# Minibinder interface with a Saprospiraceae HicA toxin

The starting design is a 74-residue minibinder that lays a helix and a strand against its target, a type II toxin-antitoxin system HicA family toxin from a Saprospiraceae bacterium. All structures and binding effects here are computed estimates, and none has been tested by experiment.

Target sequence: MSNKEKANIKTLVGEIHSLGYRVIFEKGNFQSGHCIVLDRKVIVINKFLSDKVKVLTLKDLLYQIRKEESGRGKFSVPN

Starting binder: NNEIFKFVKGFVRVIKRVLKDEIAIIARGGKPPGKIKFRFYFRATRRLRQQQQQQQQQAQRMMEEAFEEAAEED

Predicted complex (target, then binder):
């Protein structure tokens, strides 16, 4: 169980890293997310999340990143 | 409401710390903070698009302030 989740986390982080994102696990009272600052791609994951929830969070963020990149083929964001 | 902004504030604080040197270099480049592109996506729990837009706007304003402060510190 724990080893499966940790292996899954490693795989998900690798995929996100291949898309140019820096992944940071940080303690704090904040919502996990990502940002782009002048082409810097950063994801911050709340370190207090259980391994299972970290996997779900990473999957959701990876989906949103891929969705956003598919829709960013042009200059504007129609919505 | 206040809980949403507290979580956004915590996230931006981490970004400011991790990218402190980069923020200072970019701020010295003279680019106006309003022209610096920030895009934030926060993991939603089935909340409305409006909530995500508010989170984005909050994070954008906080980052603009960080770049203004860095430019003034030269």
């Amino acid at each position: 169980m724990s080893n499966k989740e940790k292996a899954n986390i490693k795989t998900l982080v690798g995929e996100i890293h291949s898309l140019g994102y820096r992944v940071i696990f940080e303690k704090g009272n904040f919502q996990s997310g990502h940002c782009i600052v002048l082409d810097r791609k950063v994801i911050v994951i709340n370190k207090f999340l259980s391994d299972k929830v970290k996997v779900l969070t990473l999957k959701d963020l990876l989906y949103q990143i891929r969705k956003e990149e598919s829709g960013r083929g042009k200059f504007s964001v129609p919505n | 409401n206040n809980e949403i902004f507290k979580f956004v504030k915590g996230f931006v604080r981490v970004i400011k710390r991790v990218l402190k040197d980069e923020i200072a270099i970019i701020a010295r480049g003279g680019k106006p903070p309003g022209k610096i592109k920030f895009r934030f996506y926060f993991r939603a729990t089935r909340r409305l698009r409006q909530q995500q837009q508010q989170q984005q706007q909050q994070a954008q304003r906080m980052m603009e302030e960080a770049f203004e402060e860095a430019a003034e510190e030269d």

The binder's first helix lies across the target's sheet. Binder F7 rests on the target's N29–Q31 loop, F11 covers F30, G33, H34, C35 and V44, and V14, I15, V18 and L19 extend this largely nonpolar contact. Binder R17 forms a salt bridge with target E26.

Binder residues 37–43 run alongside the target's edge strand, joined to it by backbone hydrogen bonds, while R39, Y41 and R43 reach toward a target helix. Each step below is compared with the parent, the best design up to that point.

## Step 1: F11Q+I26L+A44T

With F11Q+I26L+A44T, the modelled interface deteriorates. In the parent, binder F11 covers the patch around target C35 and V44, I26 meets target L38, and A44 grazes target Q31. The variant cannot be placed reliably, so its contacts are unknown. Putting a polar amide in place of a central aromatic ring is a plausible cause, though the three mutations are not separated.

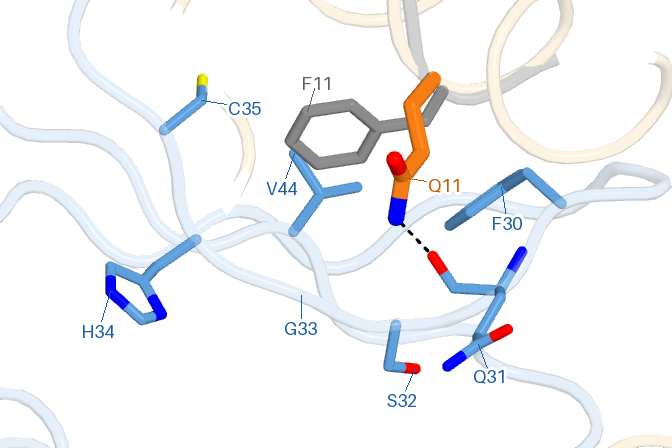
F11Q near target F30, G33, H34, C35 and V44, with the old side chain in gray, the new one in orange and target residues in blue. In every panel, a dashed line is a polar contact in that particular model; the text goes by what most predictions agree on, which may be fewer bonds.

## Step 2: I15K+F40Y

I15K+F40Y is predicted to be harmful. Binder I15 and F40 both lean on target C35 in the parent, one from the helix and one from the strand, and I15 also reaches V42. The model finds no dependable binding mode for the variant. A charge and a hydroxyl may both be costly to bury in this nonpolar area, and either could be responsible.

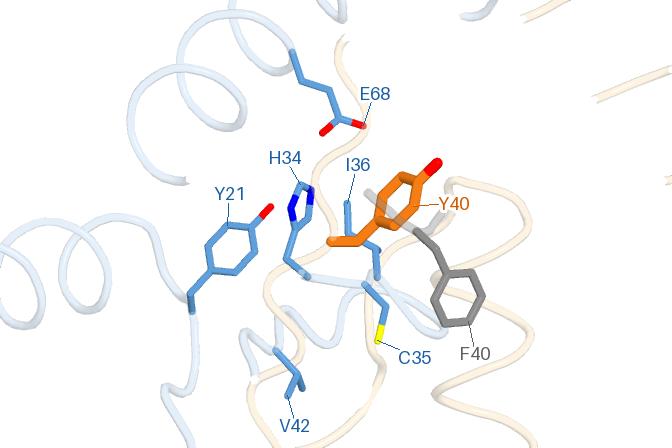
F40Y near target H34, C35, I36 and V42, with the variant laid onto the parent's pose.

## Step 3: F11Q+F38Y

F11Q+F38Y comes out behind in the prediction. The mutations replace the ring over the target's C35 patch and add a hydroxyl to binder F38, which sits against target V37. The binder's placement again becomes uncertain. Sharing F11Q with step 1 strengthens the suspicion that position 11 needs a hydrophobic side chain, although F38Y may contribute.

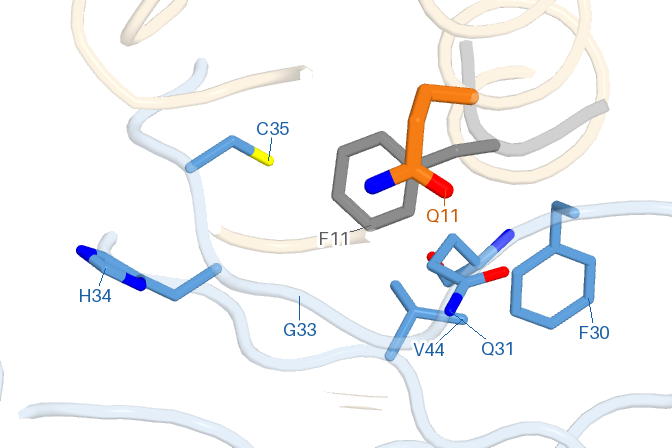
F11Q beside target F30, Q31, G33, H34, C35 and V44.

## Step 4: F38L+R39K

F38L+R39K is predicted to be harmless but brings no gain. Binder L38 contacts target C35 instead of V37. K39 keeps the salt bridge to target E68 but loses arginine's packing and backbone hydrogen bond with target I36. Elsewhere, binder E22 gains a salt bridge to target R40, and binder I36 leaves target L38. Preserving hydrophobicity at 38 and charge at 39 may be enough here. The parent is kept.

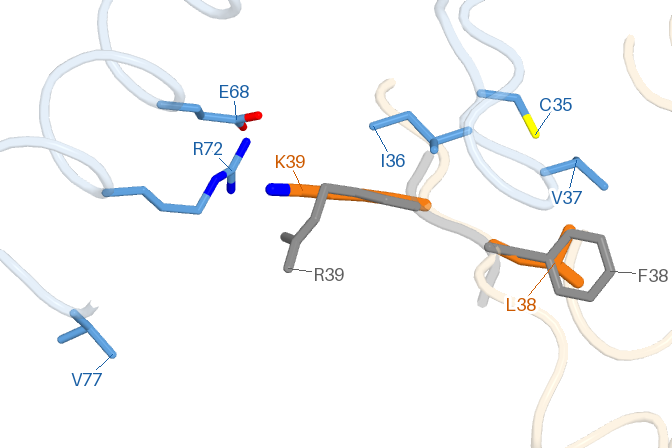
R39K and F38L near target C35, I36, V37 and E68.

## Step 5: F38L+Y41G

The modelled interface improves with F38L+Y41G, which becomes the parent. Binder Y41 had lain against target H34, L61 and Q64. G41 gives up those contacts, and its backbone hydrogen bond moves from H34 to S32 as the binder shifts. Binder L38 now only brushes target H34, while binder K37 gains a backbone bond to target I36.

Removing a bulky ring may let the strand settle more comfortably beside the target helix. Since F38L was part of a neutral pair in step 4, Y41G is the likelier contributor, but it is not tested alone.

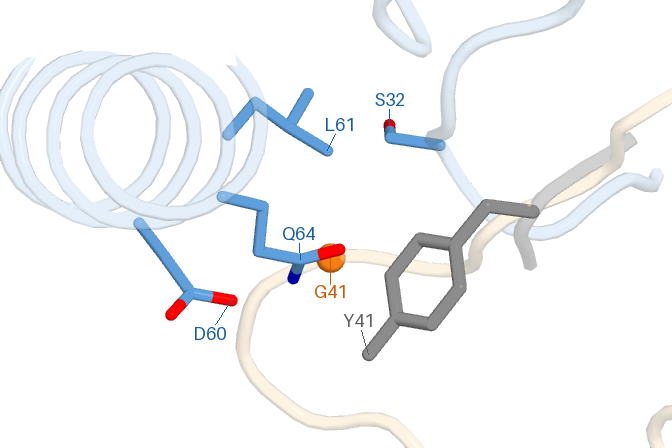
Y41G near target S32, D60, L61 and Q64, with the old binder laid onto the new pose.

## Step 6: E22D+F67D

E22D+F67D is predicted to destabilize the complex severely. In the parent, binder E22 forms a salt bridge with target R22, and F67, on the second helix, contacts target L38. No trustworthy pose emerges for the variant. E22D shortens a side chain but keeps its charge, whereas F67D puts a carboxylate where a ring met a nonpolar surface, making it the more suspect change.

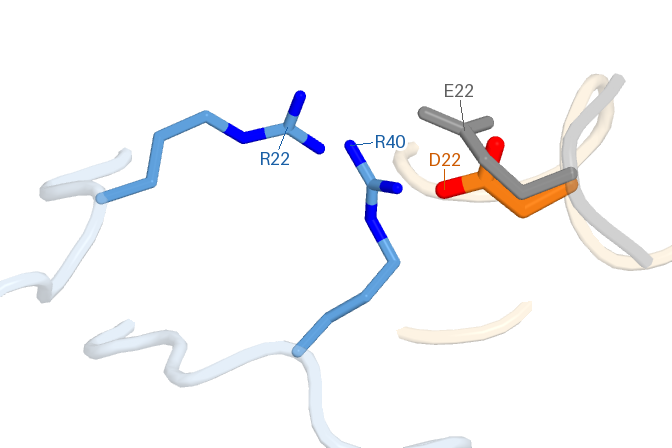
E22D beside target R22 and R40.

## Step 7: R43A

R43A is predicted to be helpful and is carried forward. In this parent, binder R43 makes only glancing contact with target Q31. The pose shifts, and A43 fits against target S32 and L61, with its backbone hydrogen-bonded to Q31 and S32. Binder F7 gains a backbone bond to Q31, and I15 and L19 pick up target C35 and V37, although a few other contacts lapse. The small side chain probably lets the backbone approach closely enough to pair.

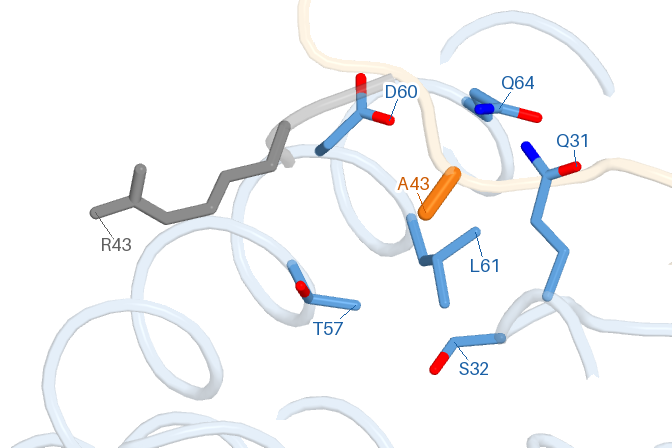
R43A near target Q31, S32, T57, D60 and L61, with the old binder laid onto the new pose.

## Step 8: F7R+T45G+D74Q

F7R+T45G+D74Q comes out ahead in the prediction and becomes the parent. Binder R7 retains phenylalanine's contact with target F30 and Q31 and its backbone bond to Q31. It adds hydrogen bonds to N29, Q31 and the backbone of F30. Arginine's long stem and polar tip plausibly suit this mixed loop.

Binder G45 comes just within reach of target D60, and position 74 has no lasting contact before or after. Binder R47 also gains a hydrogen bond to Q31. F7R offers the clearest explanation, but the gain belongs to the three mutations together.

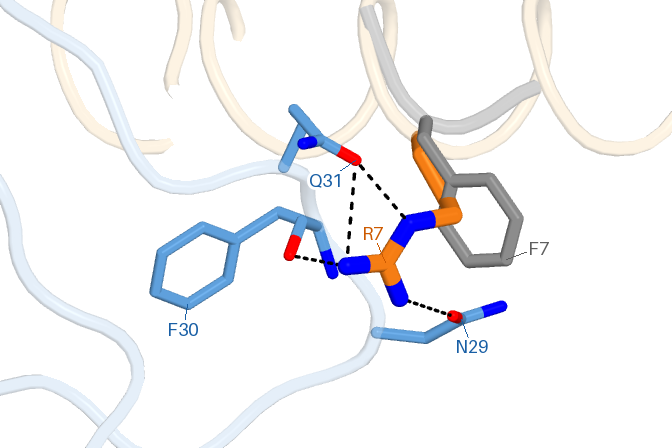
F7R against target N29, F30 and Q31.

## Step 9: F11W+A43M

The modelled interface deteriorates sharply with F11W+A43M. Binder W11 touches target F30 and C35 but loses phenylalanine's contacts with G33, H34 and V44. M43 loses alanine's backbone bonds to target Q31 and S32, along with its fit against L61. The binder shifts, and R7 lets go of target F30. Both mutations add bulk, and either may push the partners apart. Crowding at 43 would agree with step 7.

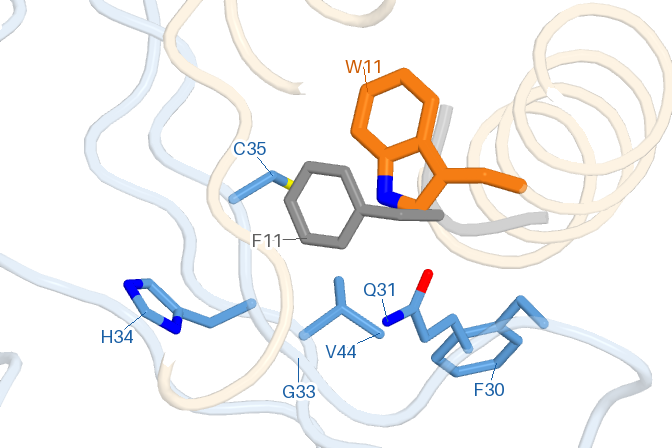
F11W among target F30, Q31, G33, H34, C35 and V44.

## Step 10: E22D

E22D leaves the prediction essentially unchanged and is not kept. Binder E22 now pairs with target R40, and the shorter aspartate preserves both the contact and the salt bridge. This points further toward F67D as the problem in step 6, although that parent sat differently.

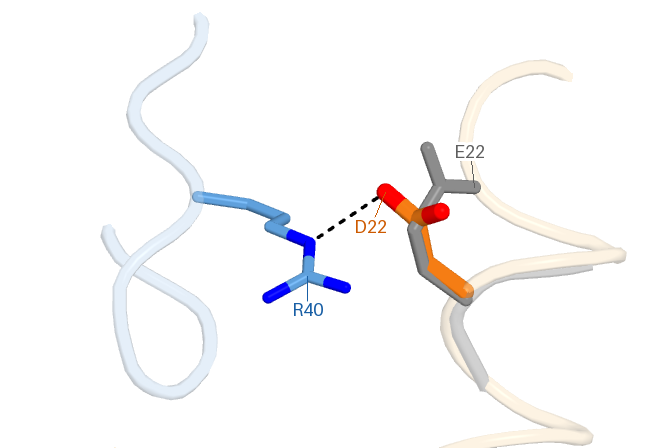
E22D next to target R40.

## Step 11: V18I

V18I is predicted to be harmless, with no advantage over the parent, which stays. Either side chain rests against target I24, so the extra carbon finds no new partner. Binder R47 loses its hydrogen bond to target Q31 without evident cost.

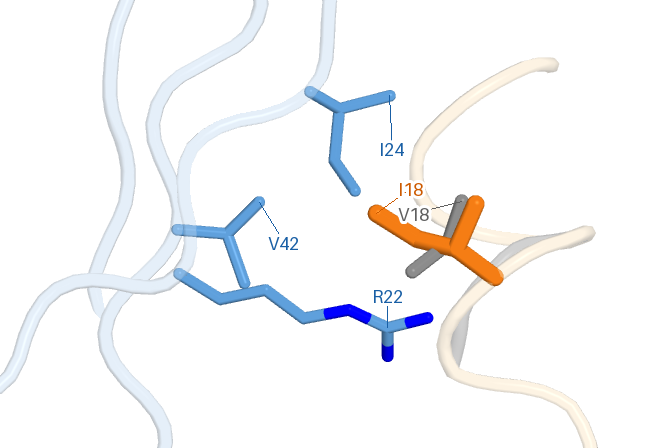
V18I near target R22, I24 and V42.

## Step 12: A44G+R46P

A44G+R46P is predicted to stabilize the complex, and both mutations are carried forward. Binder A44 had a backbone hydrogen bond to target D60, whereas G44 only skims D60 and Q31. Neither R46 nor P46 engages the target consistently. Binder A43 trades contact with S32 for D60, and R47 loses its bond to Q31.

These contacts do not explain the gain. Glycine's freedom and proline's rigidity may together favor a suitable loop shape.

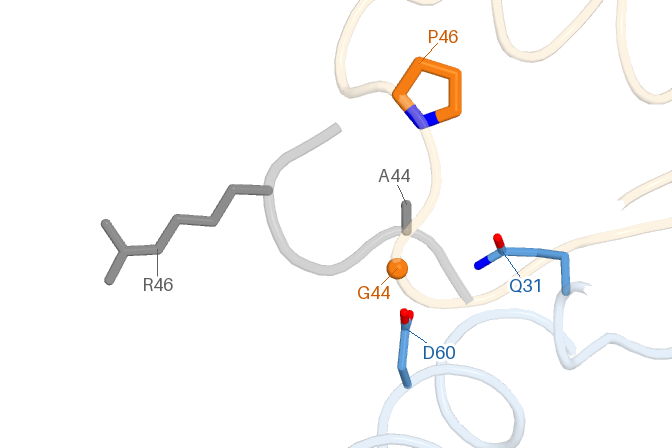
A44G and R46P, shown with target Q31 and D60.

## Step 13: K31R

With K31R, the modelled interface holds steady. This binder loop position lies at the fringe of the interface, where lysine and arginine alike hardly reach target L38. The charge is conserved, no interaction is added, and the parent is kept.

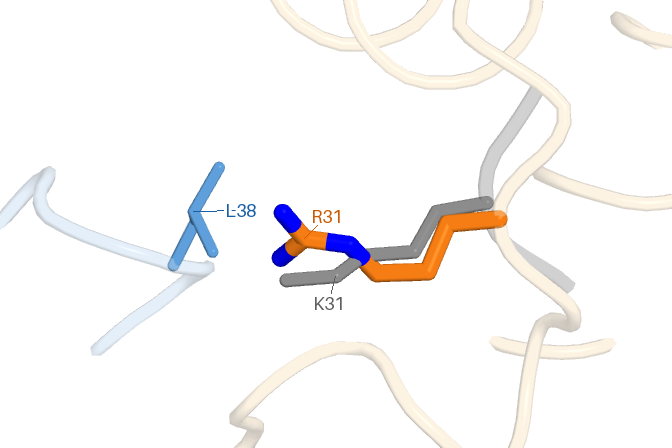
K31R near target L38.

## Step 14: V14I

V14I comes out level with the parent in the prediction and is set aside. Binder I14 meets target E26, F30 and V44, just as valine does. The site appears to accept either branched hydrophobic residue.

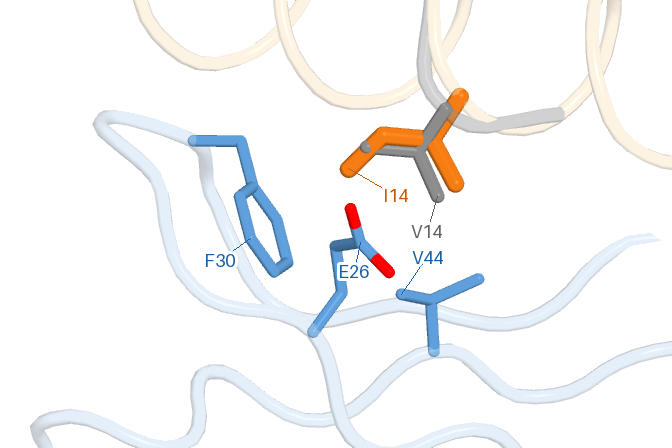
V14I against target E26, F30 and V44.

## Step 15: K37R

K37R has no appreciable predicted effect, so the parent stays. Binder R37 keeps the backbone bond to target L38 and adds contact with target I36. Positions 37 and 39 no longer hold positive charges close to target R72, and binder G44 gains a backbone bond to target D60. These changes look favorable but yield no net benefit, perhaps because the backbone pairing matters most here.

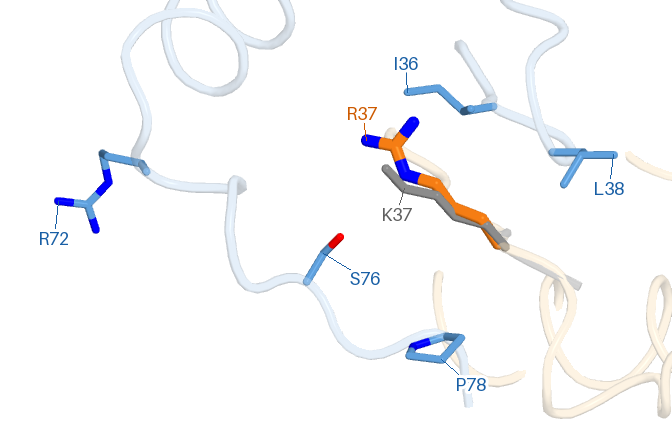
K37R near target I36, L38 and R72.

## Step 16: E22D+K31R

The prediction for E22D+K31R is about the same as for the parent, which is retained. Binder D22 forms a salt bridge with target R40, which E22 merely touches in this parent, and R31 stays marginal to target L38. Binder G44 bonds to target D60 as A43 loses contact with it. Two individually neutral mutations remain neutral together.

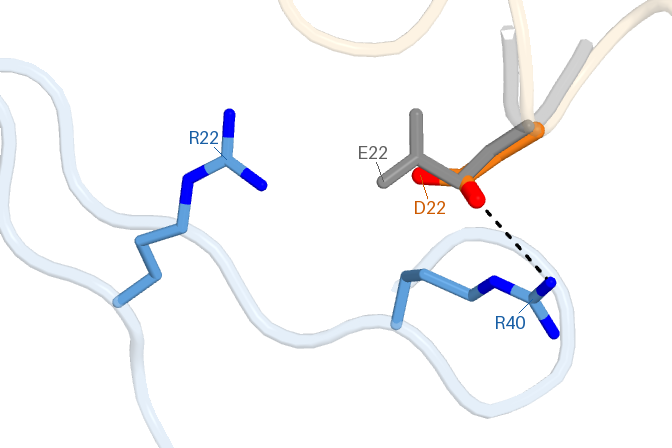
E22D with target R22 and R40.

## Step 17: V8Q+V14I+K37R

V8Q+V14I+K37R is predicted to be harmful and is discarded. Binder V8 has no regular target partner, and Q8 only grazes target Q31. I14 keeps valine's contacts, while R37 adds target I36 but stays near the like charge of R72. Binder A43 moves from target D60 to S32, and G44 bonds to D60.

V14I and K37R were each neutral on this parent, so suspicion falls on V8Q or on the combination. The contacts show no clear cause.

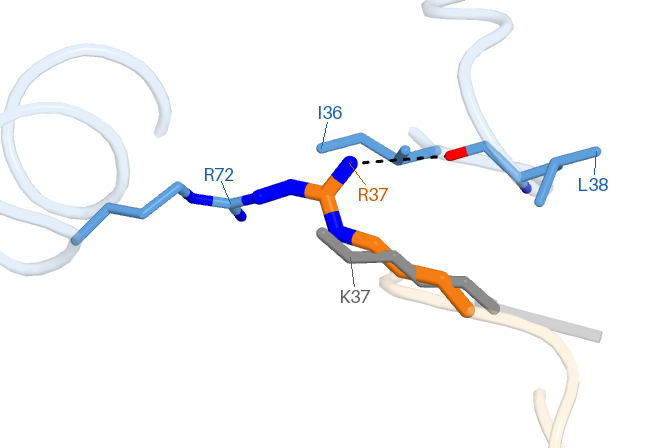
K37R beside target I36, L38 and R72.

## The resulting design

The best design comes from step 12 and carries F7R+F38L+Y41G+R43A+A44G+T45G+R46P+D74Q. It comes out far ahead of the start in the prediction, and its interface is modelled with confidence.

Final binder: NNEIFKRVKGFVRVIKRVLKDEIAIIARGGKPPGKIKLRFGFAGGPRLRQQQQQQQQQAQRMMEEAFEEAAEEQ

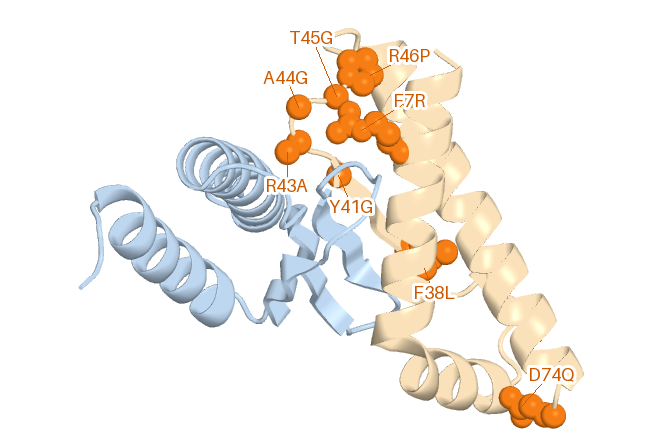
The final complex, with the target in pale blue, the binder in pale orange and side chains that differ from the start as orange spheres.

## What this target wants from a binder

The predictions favor a hydrophobic helix face over the target's sheet. Binder F11 and I15, together with F40 on the strand, surround target C35, while V14, V18 and L19 extend the cover to I24, V37, V42 and V44. Valine and isoleucine serve equally at 14 and 18. At the polar rim, the favored design has R7 on the target's F30–Q31 loop, R17 opposite E26, an acidic residue at 22 near R40 and a basic one at 39 opposite E68.

The models also favor backbone pairing along target S32–L38, with small residues where the binder passes the target helix. Alanine at 43 has the most direct support. Glycine at 41 and the G44–G45–P46 loop arrive in successful combinations, so their individual shares are uncertain.

The predictions argue against bulk at 43, replacing F11 with a polar or larger residue, and charges at the nonpolar contacts of I15 and F67, though most of these warnings come from combined mutations. Conservative swaps at the fringe bring no predicted gain.